# Recognizing a strand-and-loop surface on a CHC2 zinc finger protein

The binder covers a patch of short strands and flanking loops on a CHC2 zinc finger protein from Desulfuromonadales. The loops present acidic and aromatic side chains, while the strands mix small, hydrophobic and basic ones.

Target sequence: MTGERQEWDQEVSARHAVEKVATDLGLQKEGEHYFCPGCQPLGKGNPELAIKQGRFRCFACGAEGDVVGLVKLARHSDLQGAIAWLEKETGEKS

The starting design is an 85-residue minibinder: QNFRATVSVERLSESRLRLSARVVDEDGRVAEFEFVLPLRPGERPGEVSRSRLMAYIFSSGYPEEKEGNARAAADALAEYLRRNQ

This is the structural model for those sequences.
Amino acid sequence: MTGERQEWDQEVSARHAVEKVATDLGLQKEGEHYFCPGCQPLGKGNPELAIKQGRFRCFACGAEGDVVGLVKLARHSDLQGAIAWLEKETGEKS
Amino acid sequence: QNFRATVSVERLSESRLRLSARVVDEDGRVAEFEFVLPLRPGERPGEVSRSRLMAYIFSSGYPEEKEGNARAAADALAEYLRRNQ
Repeated sequence: MTGERQEWDQEVSARHAVEKVATDLGLQKEGEHYFCPGCQPLGKGNPELAIKQGRFRCFACGAEGDVVGLVKLARHSDLQGAIAWLEKETGEKS
Repeated sequence: QNFRATVSVERLSESRLRLSARVVDEDGRVAEFEFVLPLRPGERPGEVSRSRLMAYIFSSGYPEEKEGNARAAADALAEYLRRNQ
């Protein structure tokens, strides 16, 4: 009981965090999935980037990761660049 | 690992399929998946790729220990759709 509730709370929070970042990055969503910024940058075809908990996975090209990985993919940045971007978007809110 | 899959596909409309899969592994662990898949204009059910099926299965939120069942479900659904086109 307690483990199930804790997992549910963590799953919901982690999913929302990734979805918020996807929105902040400007990724296009169609139905339940996003167009992968790595392999579907023009927003054509079937969006195959899906989110589960705190991770994403693109089933068209195999890209996957957490929220930092998503920023790296979408902005073509290294780890430090992705972290800096996230800090700017969350810590310096205008 | 050997999975036993029972699948079904119901056409809800010209553009929507209901897909179901019940997958049992050798340990008796059962996973059930059900979702609605929108067909693109002109897309036939047999043209639905395994990757699109996996995206919908992944979004259903299955627990990590059922990853094998999830992959088997995608395989079985893809094969069923291909054969029944």

Its first helix lies across the target's His33, Phe59 and the strand from Ala50 to Lys52. A binder loop reaches target Glu30, and the second helix faces target Arg57.

All structures and outcomes here come from computation, and no affinity is measured. Each variant is made from, and compared with, the incumbent, the best design so far.

## 1. M54K/Y56I

With M54K/Y56I, predicted affinity decreases sharply. In the incumbent's first helix, Met54 rests on target Phe59 and Tyr56 on target His33. The variant cannot be placed reliably on the target. Adding a charge beside one ring or losing aromatic contact with the other could be responsible.

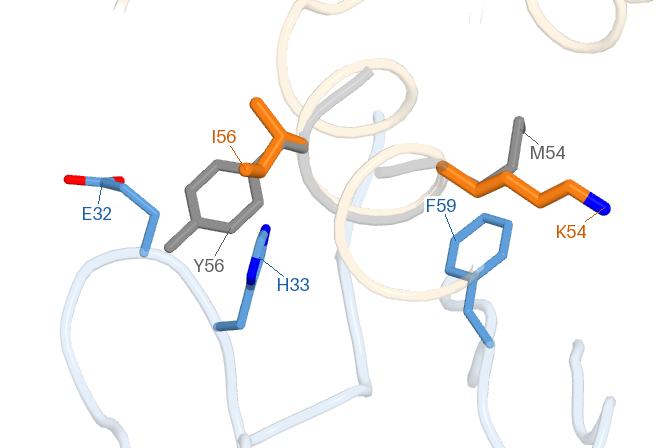
M54K/Y56I near target Glu32, His33 and Phe59, with old side chains gray, new ones orange and target residues blue. The close-ups each come from a single predicted structure, whose polar contacts are dashed; the description keeps to bonds found in a majority of the models.

## 2. R71E

R71E is expected to be a stronger binder. Arg71, in the binder's second helix, sits close to the like charge of target Arg57. Glu71 forms no lasting target contact, so the gain probably reflects relief of repulsion. This variant becomes the incumbent.

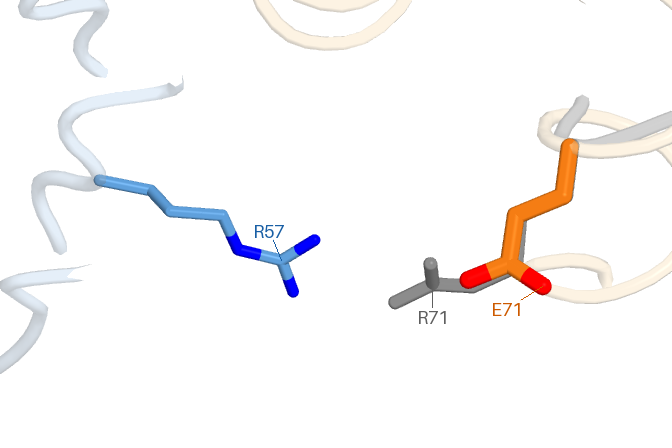
R71E beside target Arg57.

## 3. E67D

Predicted affinity decreases with E67D. Glu67, also in the binder's second helix, forms a salt bridge with target Arg57, whereas Asp67 only grazes target Lys52. Aspartate keeps the charge but is one methylene shorter, apparently too short to hold the bridge.

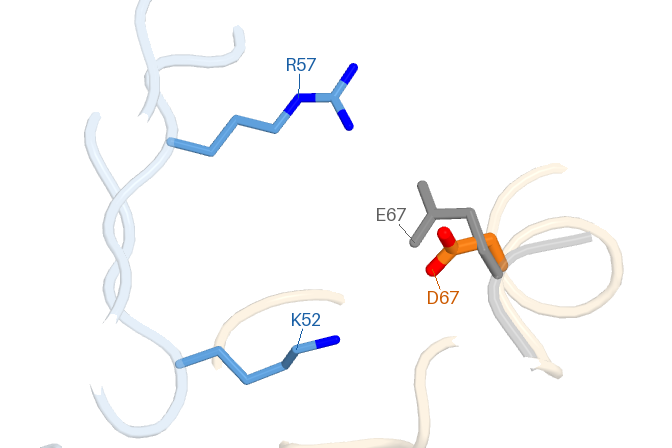
E67D with target Lys52 and Arg57.

## 4. A55N/F58Y

A55N/F58Y is expected to be a much weaker binder. The incumbent's Ala55 packs against target His33 and shares a backbone hydrogen bond with it, while its Phe58 lies across the target's strands. No dependable bound structure emerges. Both swaps add bulk and polarity at close contacts, and their effects cannot be separated.

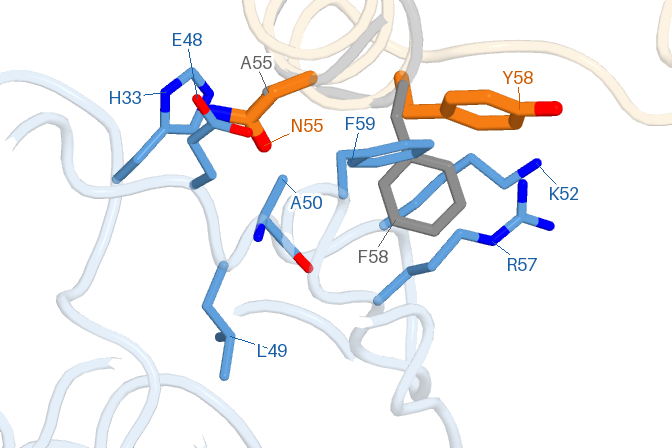
A55N/F58Y overlaid on the incumbent's pose, near target His33, Ala50, Lys52, Arg57 and Phe59.

## 5. S51D/M54I

Predicted affinity decreases steeply for S51D/M54I. Binder Ser51 hydrogen-bonds to target Glu48 and, like binder Met54, touches target Phe59. The variant's position on the target is uncertain. Aspartate could repel that glutamate, and branched isoleucine may fit the ring less well than flexible methionine.

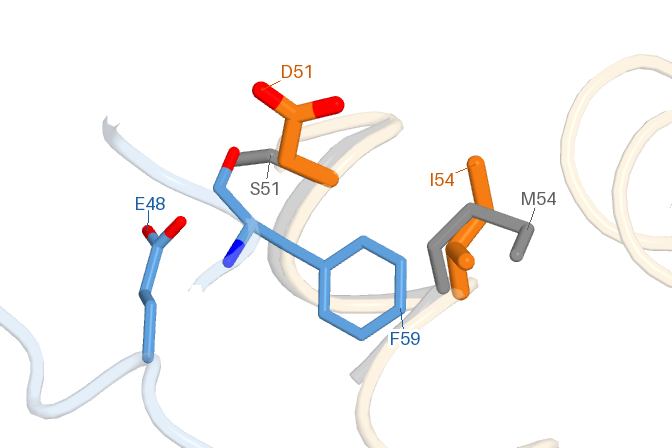
S51D/M54I overlaid on the incumbent's pose, with target Glu48 and Phe59.

## 6. F58W

F58W increases predicted affinity. Like the phenylalanine it replaces, binder Trp58 packs against target Ala50, Ile51, Lys52, Phe56, Arg57 and Phe59. It also makes a backbone hydrogen bond with target Lys52, while binder Tyr62 loses one. The larger indole plausibly fills this site better, and binder Arg40 gains contacts with target Gly45 and Pro47. The swap is carried forward.

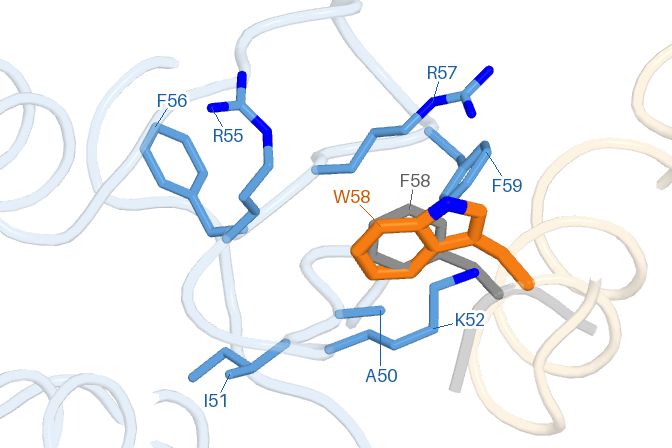
F58W among target Ala50, Ile51, Lys52, Phe56, Arg57 and Phe59.

## 7. S51F/W58M

For S51F/W58M, predicted affinity decreases greatly. The swaps remove the binder hydroxyl facing target Glu48 and the broad ring covering the target's strands, and the model finds no trustworthy binding arrangement. Either loss, or crowding by the new phenylalanine, might account for this.

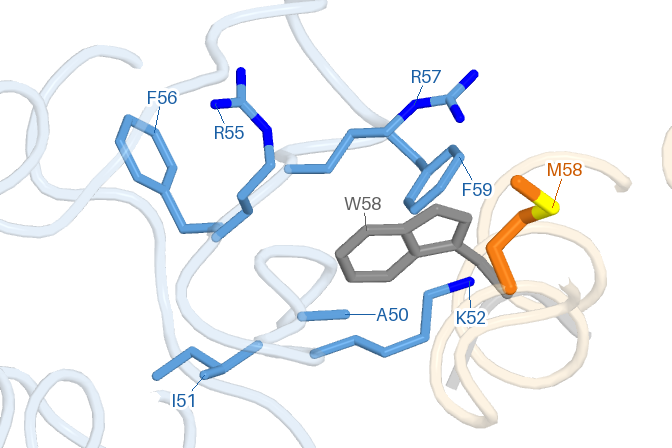
W58M overlaid on the incumbent's pose, with target Ala50, Lys52, Arg57 and Phe59.

## 8. Y56F

Y56F is expected to be a weaker binder. Binder Tyr56 touches both Glu32 and His33 in a target loop, but phenylalanine keeps only the histidine contact. The hydroxyl seems to extend the ring's reach, and new packing between binder Ala55 and target Glu48 does not compensate.

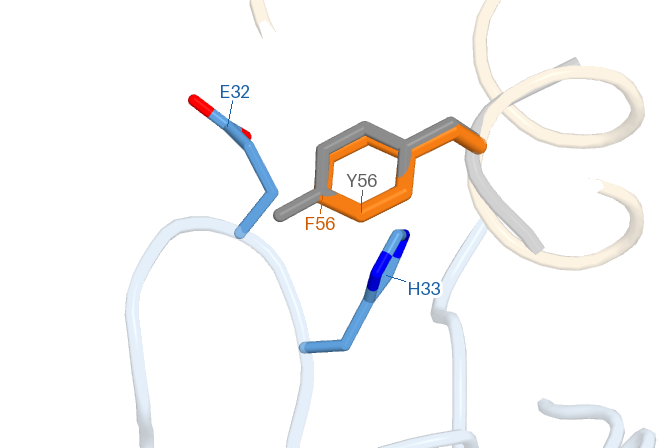
Y56F against target Glu32 and His33.

## 9. R52F

R52F leaves predicted affinity essentially unchanged. Arginine and phenylalanine at this first-helix position both pack against target Asn46 and Glu48, suggesting that a positive charge is dispensable. Some contacts shift elsewhere without net benefit, and the incumbent keeps Arg52.

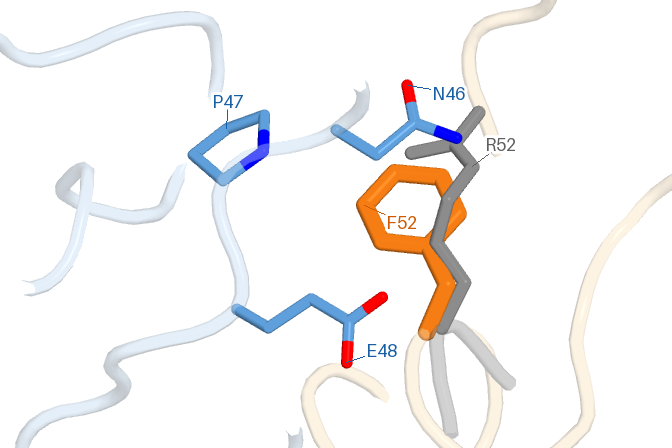
R52F beside target Asn46, Pro47 and Glu48.

## 10. Y56V

Y56V brings a large decrease in predicted affinity. Binder Val56 still touches target His33 but loses target Glu32. Binder Ala55 no longer packs on the histidine, and the hydrogen bond to target Lys52 passes from binder Trp58 to Tyr62. A small, branched side chain may seat the helix poorly.

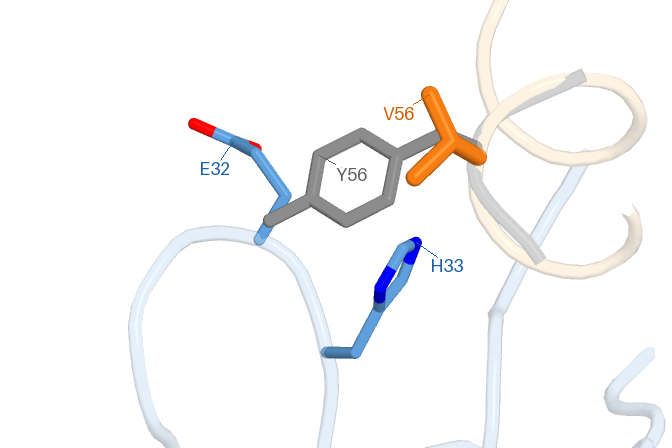
Y56V with target Glu32 and His33.

## 11. Y56L

Y56L is expected to be a far weaker binder. Leucine also retains only target His33, and packing is lost between binder Ala55 and that histidine and between binder Arg40 and target Pro47. Since phenylalanine costs less than either valine or leucine, a flat ring appears to matter beyond hydrophobicity.

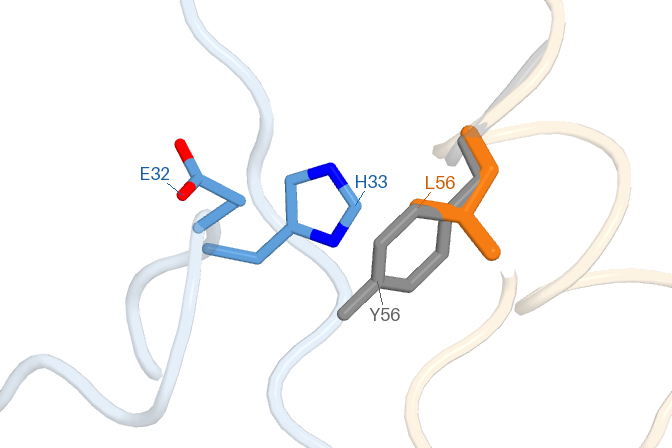
Y56L near target Glu32 and His33.

## 12. R40L/E67Y

Predicted affinity decreases markedly with R40L/E67Y. In its binder loop, Arg40 forms a salt bridge with target Glu30 and hydrogen bonds with target Asn46 and the Gly45 backbone. Leucine keeps only packing contacts. Binder Tyr67 gives up the bridge to target Arg57 and finds no steady partner. Losing both ion pairs is a likely cause, though their shares are unknown.

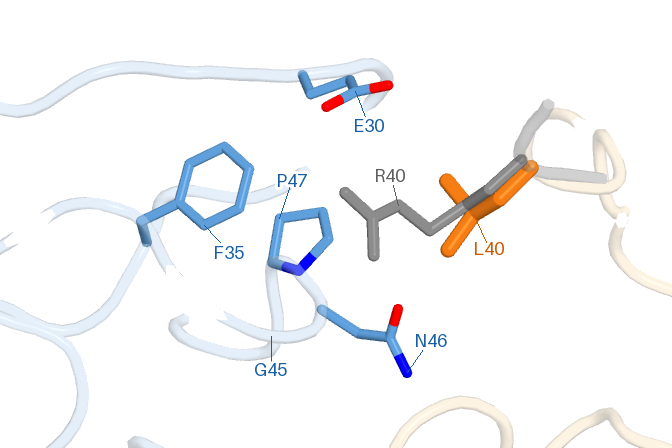
R40L with target Glu30, Gly45, Asn46 and Pro47.

## 13. F3Y/Y56F

With F3Y/Y56F, predicted affinity increases. Binder position 3 lies in a loop and has no persistent target contact with either ring, while binder Phe56 again keeps target His33 and loses Glu32. Because Y56F alone is unfavorable in the same incumbent, the gain points to F3Y, although the contacts do not explain it. Both swaps enter the new incumbent.

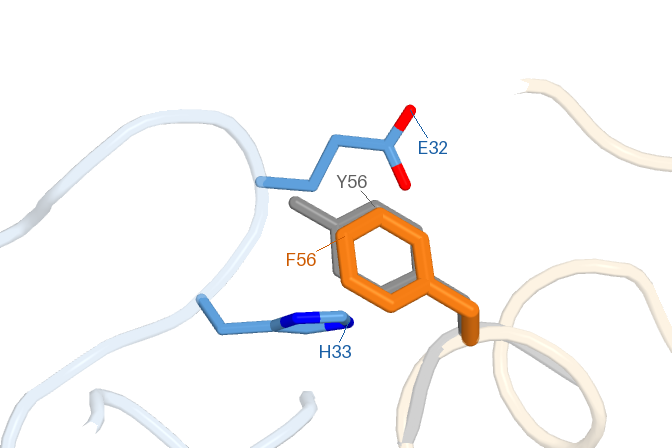
Y56F beside target Glu32 and His33.

## 14. Y62F

Y62F is expected to be a much weaker binder. Tyr62, in a binder loop, only brushes target Lys52 and Arg57, and Phe62 actually gains a backbone hydrogen bond with that lysine. These contacts leave the penalty unexplained.

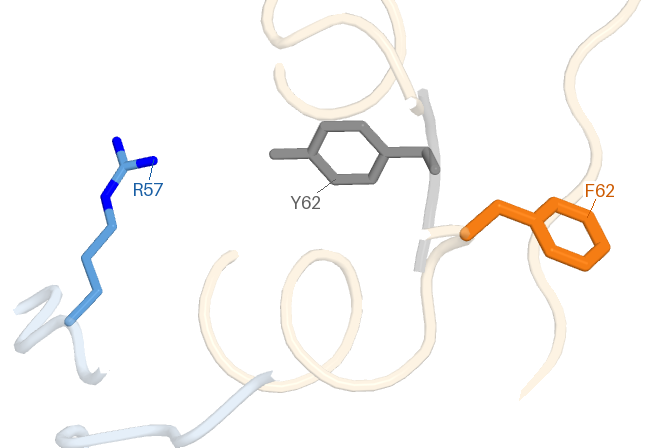
Y62F near target Arg57.

## 15. R52E

R52E sharply decreases predicted affinity. Binder Arg52 packs against target Asn46 and Glu48, but glutamate makes only glancing contact with them and with target His33. Binder Ala55 also loses its hydrogen bond with the histidine. As neutral phenylalanine is tolerated here, repulsion from target Glu48 is a plausible explanation.

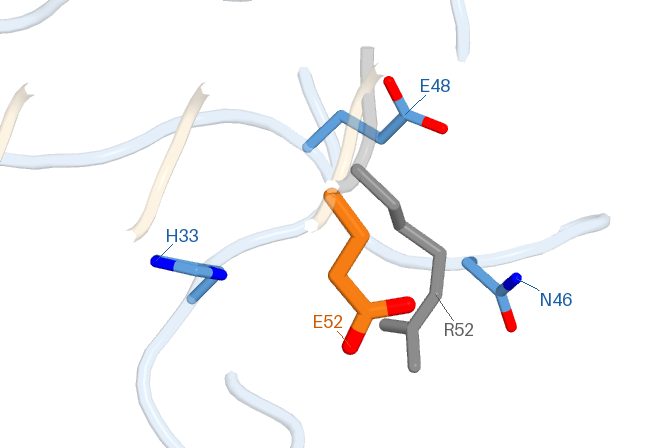
R52E with target His33, Asn46 and Glu48.

## 16. A55I/E67D

A55I/E67D is expected to be a far weaker binder. Binder Ile55 adds contacts with target Glu48, Leu49 and Ala50 but loses the backbone hydrogen bond with target His33. Binder Asp67 scarcely reaches target Arg57. The broken salt bridge echoes variant 3, and the bulkier isoleucine may add to the cost.

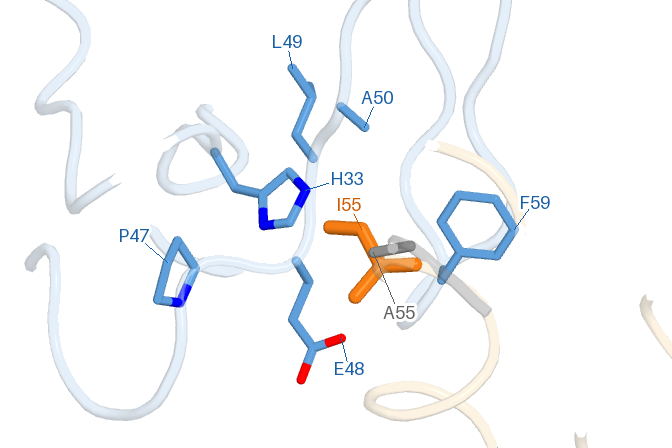
A55I among target His33, Glu48, Leu49, Ala50 and Phe59.

## 17. R52Y/F56Y

Predicted affinity decreases with R52Y/F56Y. Binder Tyr52 preserves the packing on target Asn46 and Glu48, and the restored binder Tyr56 touches target Glu32 and hydrogen-bonds to its backbone. Meanwhile, binder Arg40 loses its hydrogen bond to target Asn46 and its contact with target Pro47. That disturbance may outweigh the gains, but neither swap can be singled out.

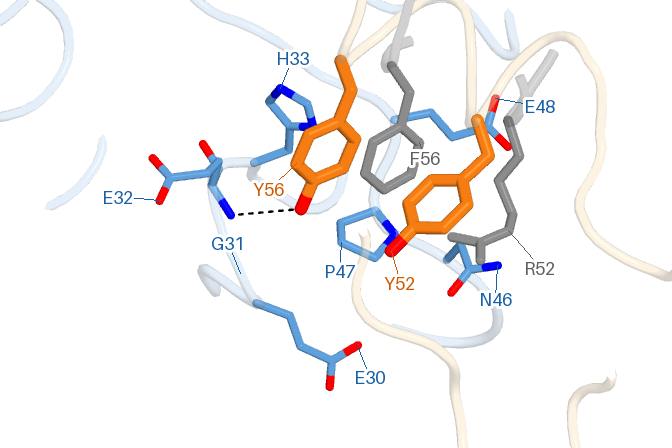
R52Y/F56Y with target Glu32, His33, Asn46 and Glu48.

## 18. A55I

A55I alone produces a large decrease in predicted affinity. Isoleucine again touches more of the target than alanine does, yet forfeits the hydrogen bond with target His33. Binder Ser51 loses target Phe59, binder Arg52 its packing on Glu48, and binder Arg40 its contact with Pro47. The extra bulk probably wedges the helix away from its close fit.

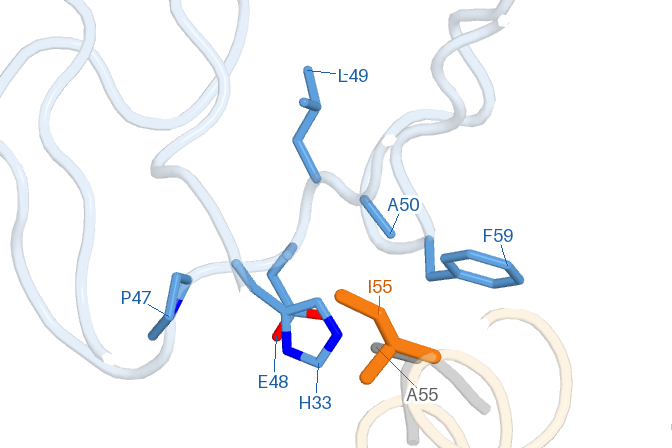
A55I near target His33, Glu48, Ala50 and Phe59.

## What this target wants from a binder

Variant 13 is the best design overall, carrying F3Y/Y56F/F58W/R71E. It is expected to be a much stronger binder than the starting design, and its interface is modelled with confidence.

Final sequence: QNYRATVSVERLSESRLRLSARVVDEDGRVAEFEFVLPLRPGERPGEVSRSRLMAFIWSSGYPEEKEGNAEAAADALAEYLRRNQ

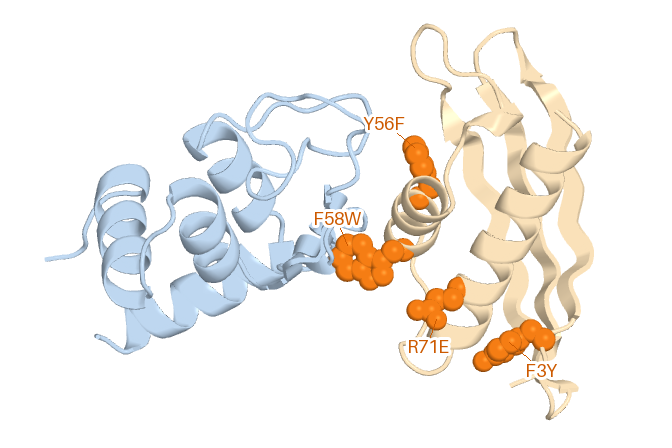
The final complex, with the target pale blue, the binder pale orange and side chains that differ from the start as orange spheres.

The predictions favor a closely seated first helix, with tryptophan at binder position 58 covering the target's strands, a small alanine at 55 and an aromatic ring at 56 against target His33. Binder Ser51, Met54 and Ser59 complete this face, though none is tested alone. Binder position 52 accepts arginine or phenylalanine.

Around this core, the models favor complementary charges with enough reach: binder Arg40 for target Glu30, and binder Glu67 for target Arg57, with glutamate preferred to arginine at nearby binder position 71. They also favor tyrosine at binder positions 3 and 62, for reasons the contacts do not reveal.

The predictions argue against extra bulk at binder position 55, aliphatic side chains at 56, a shortened acid at 67, and like charges facing target Glu48 or Arg57.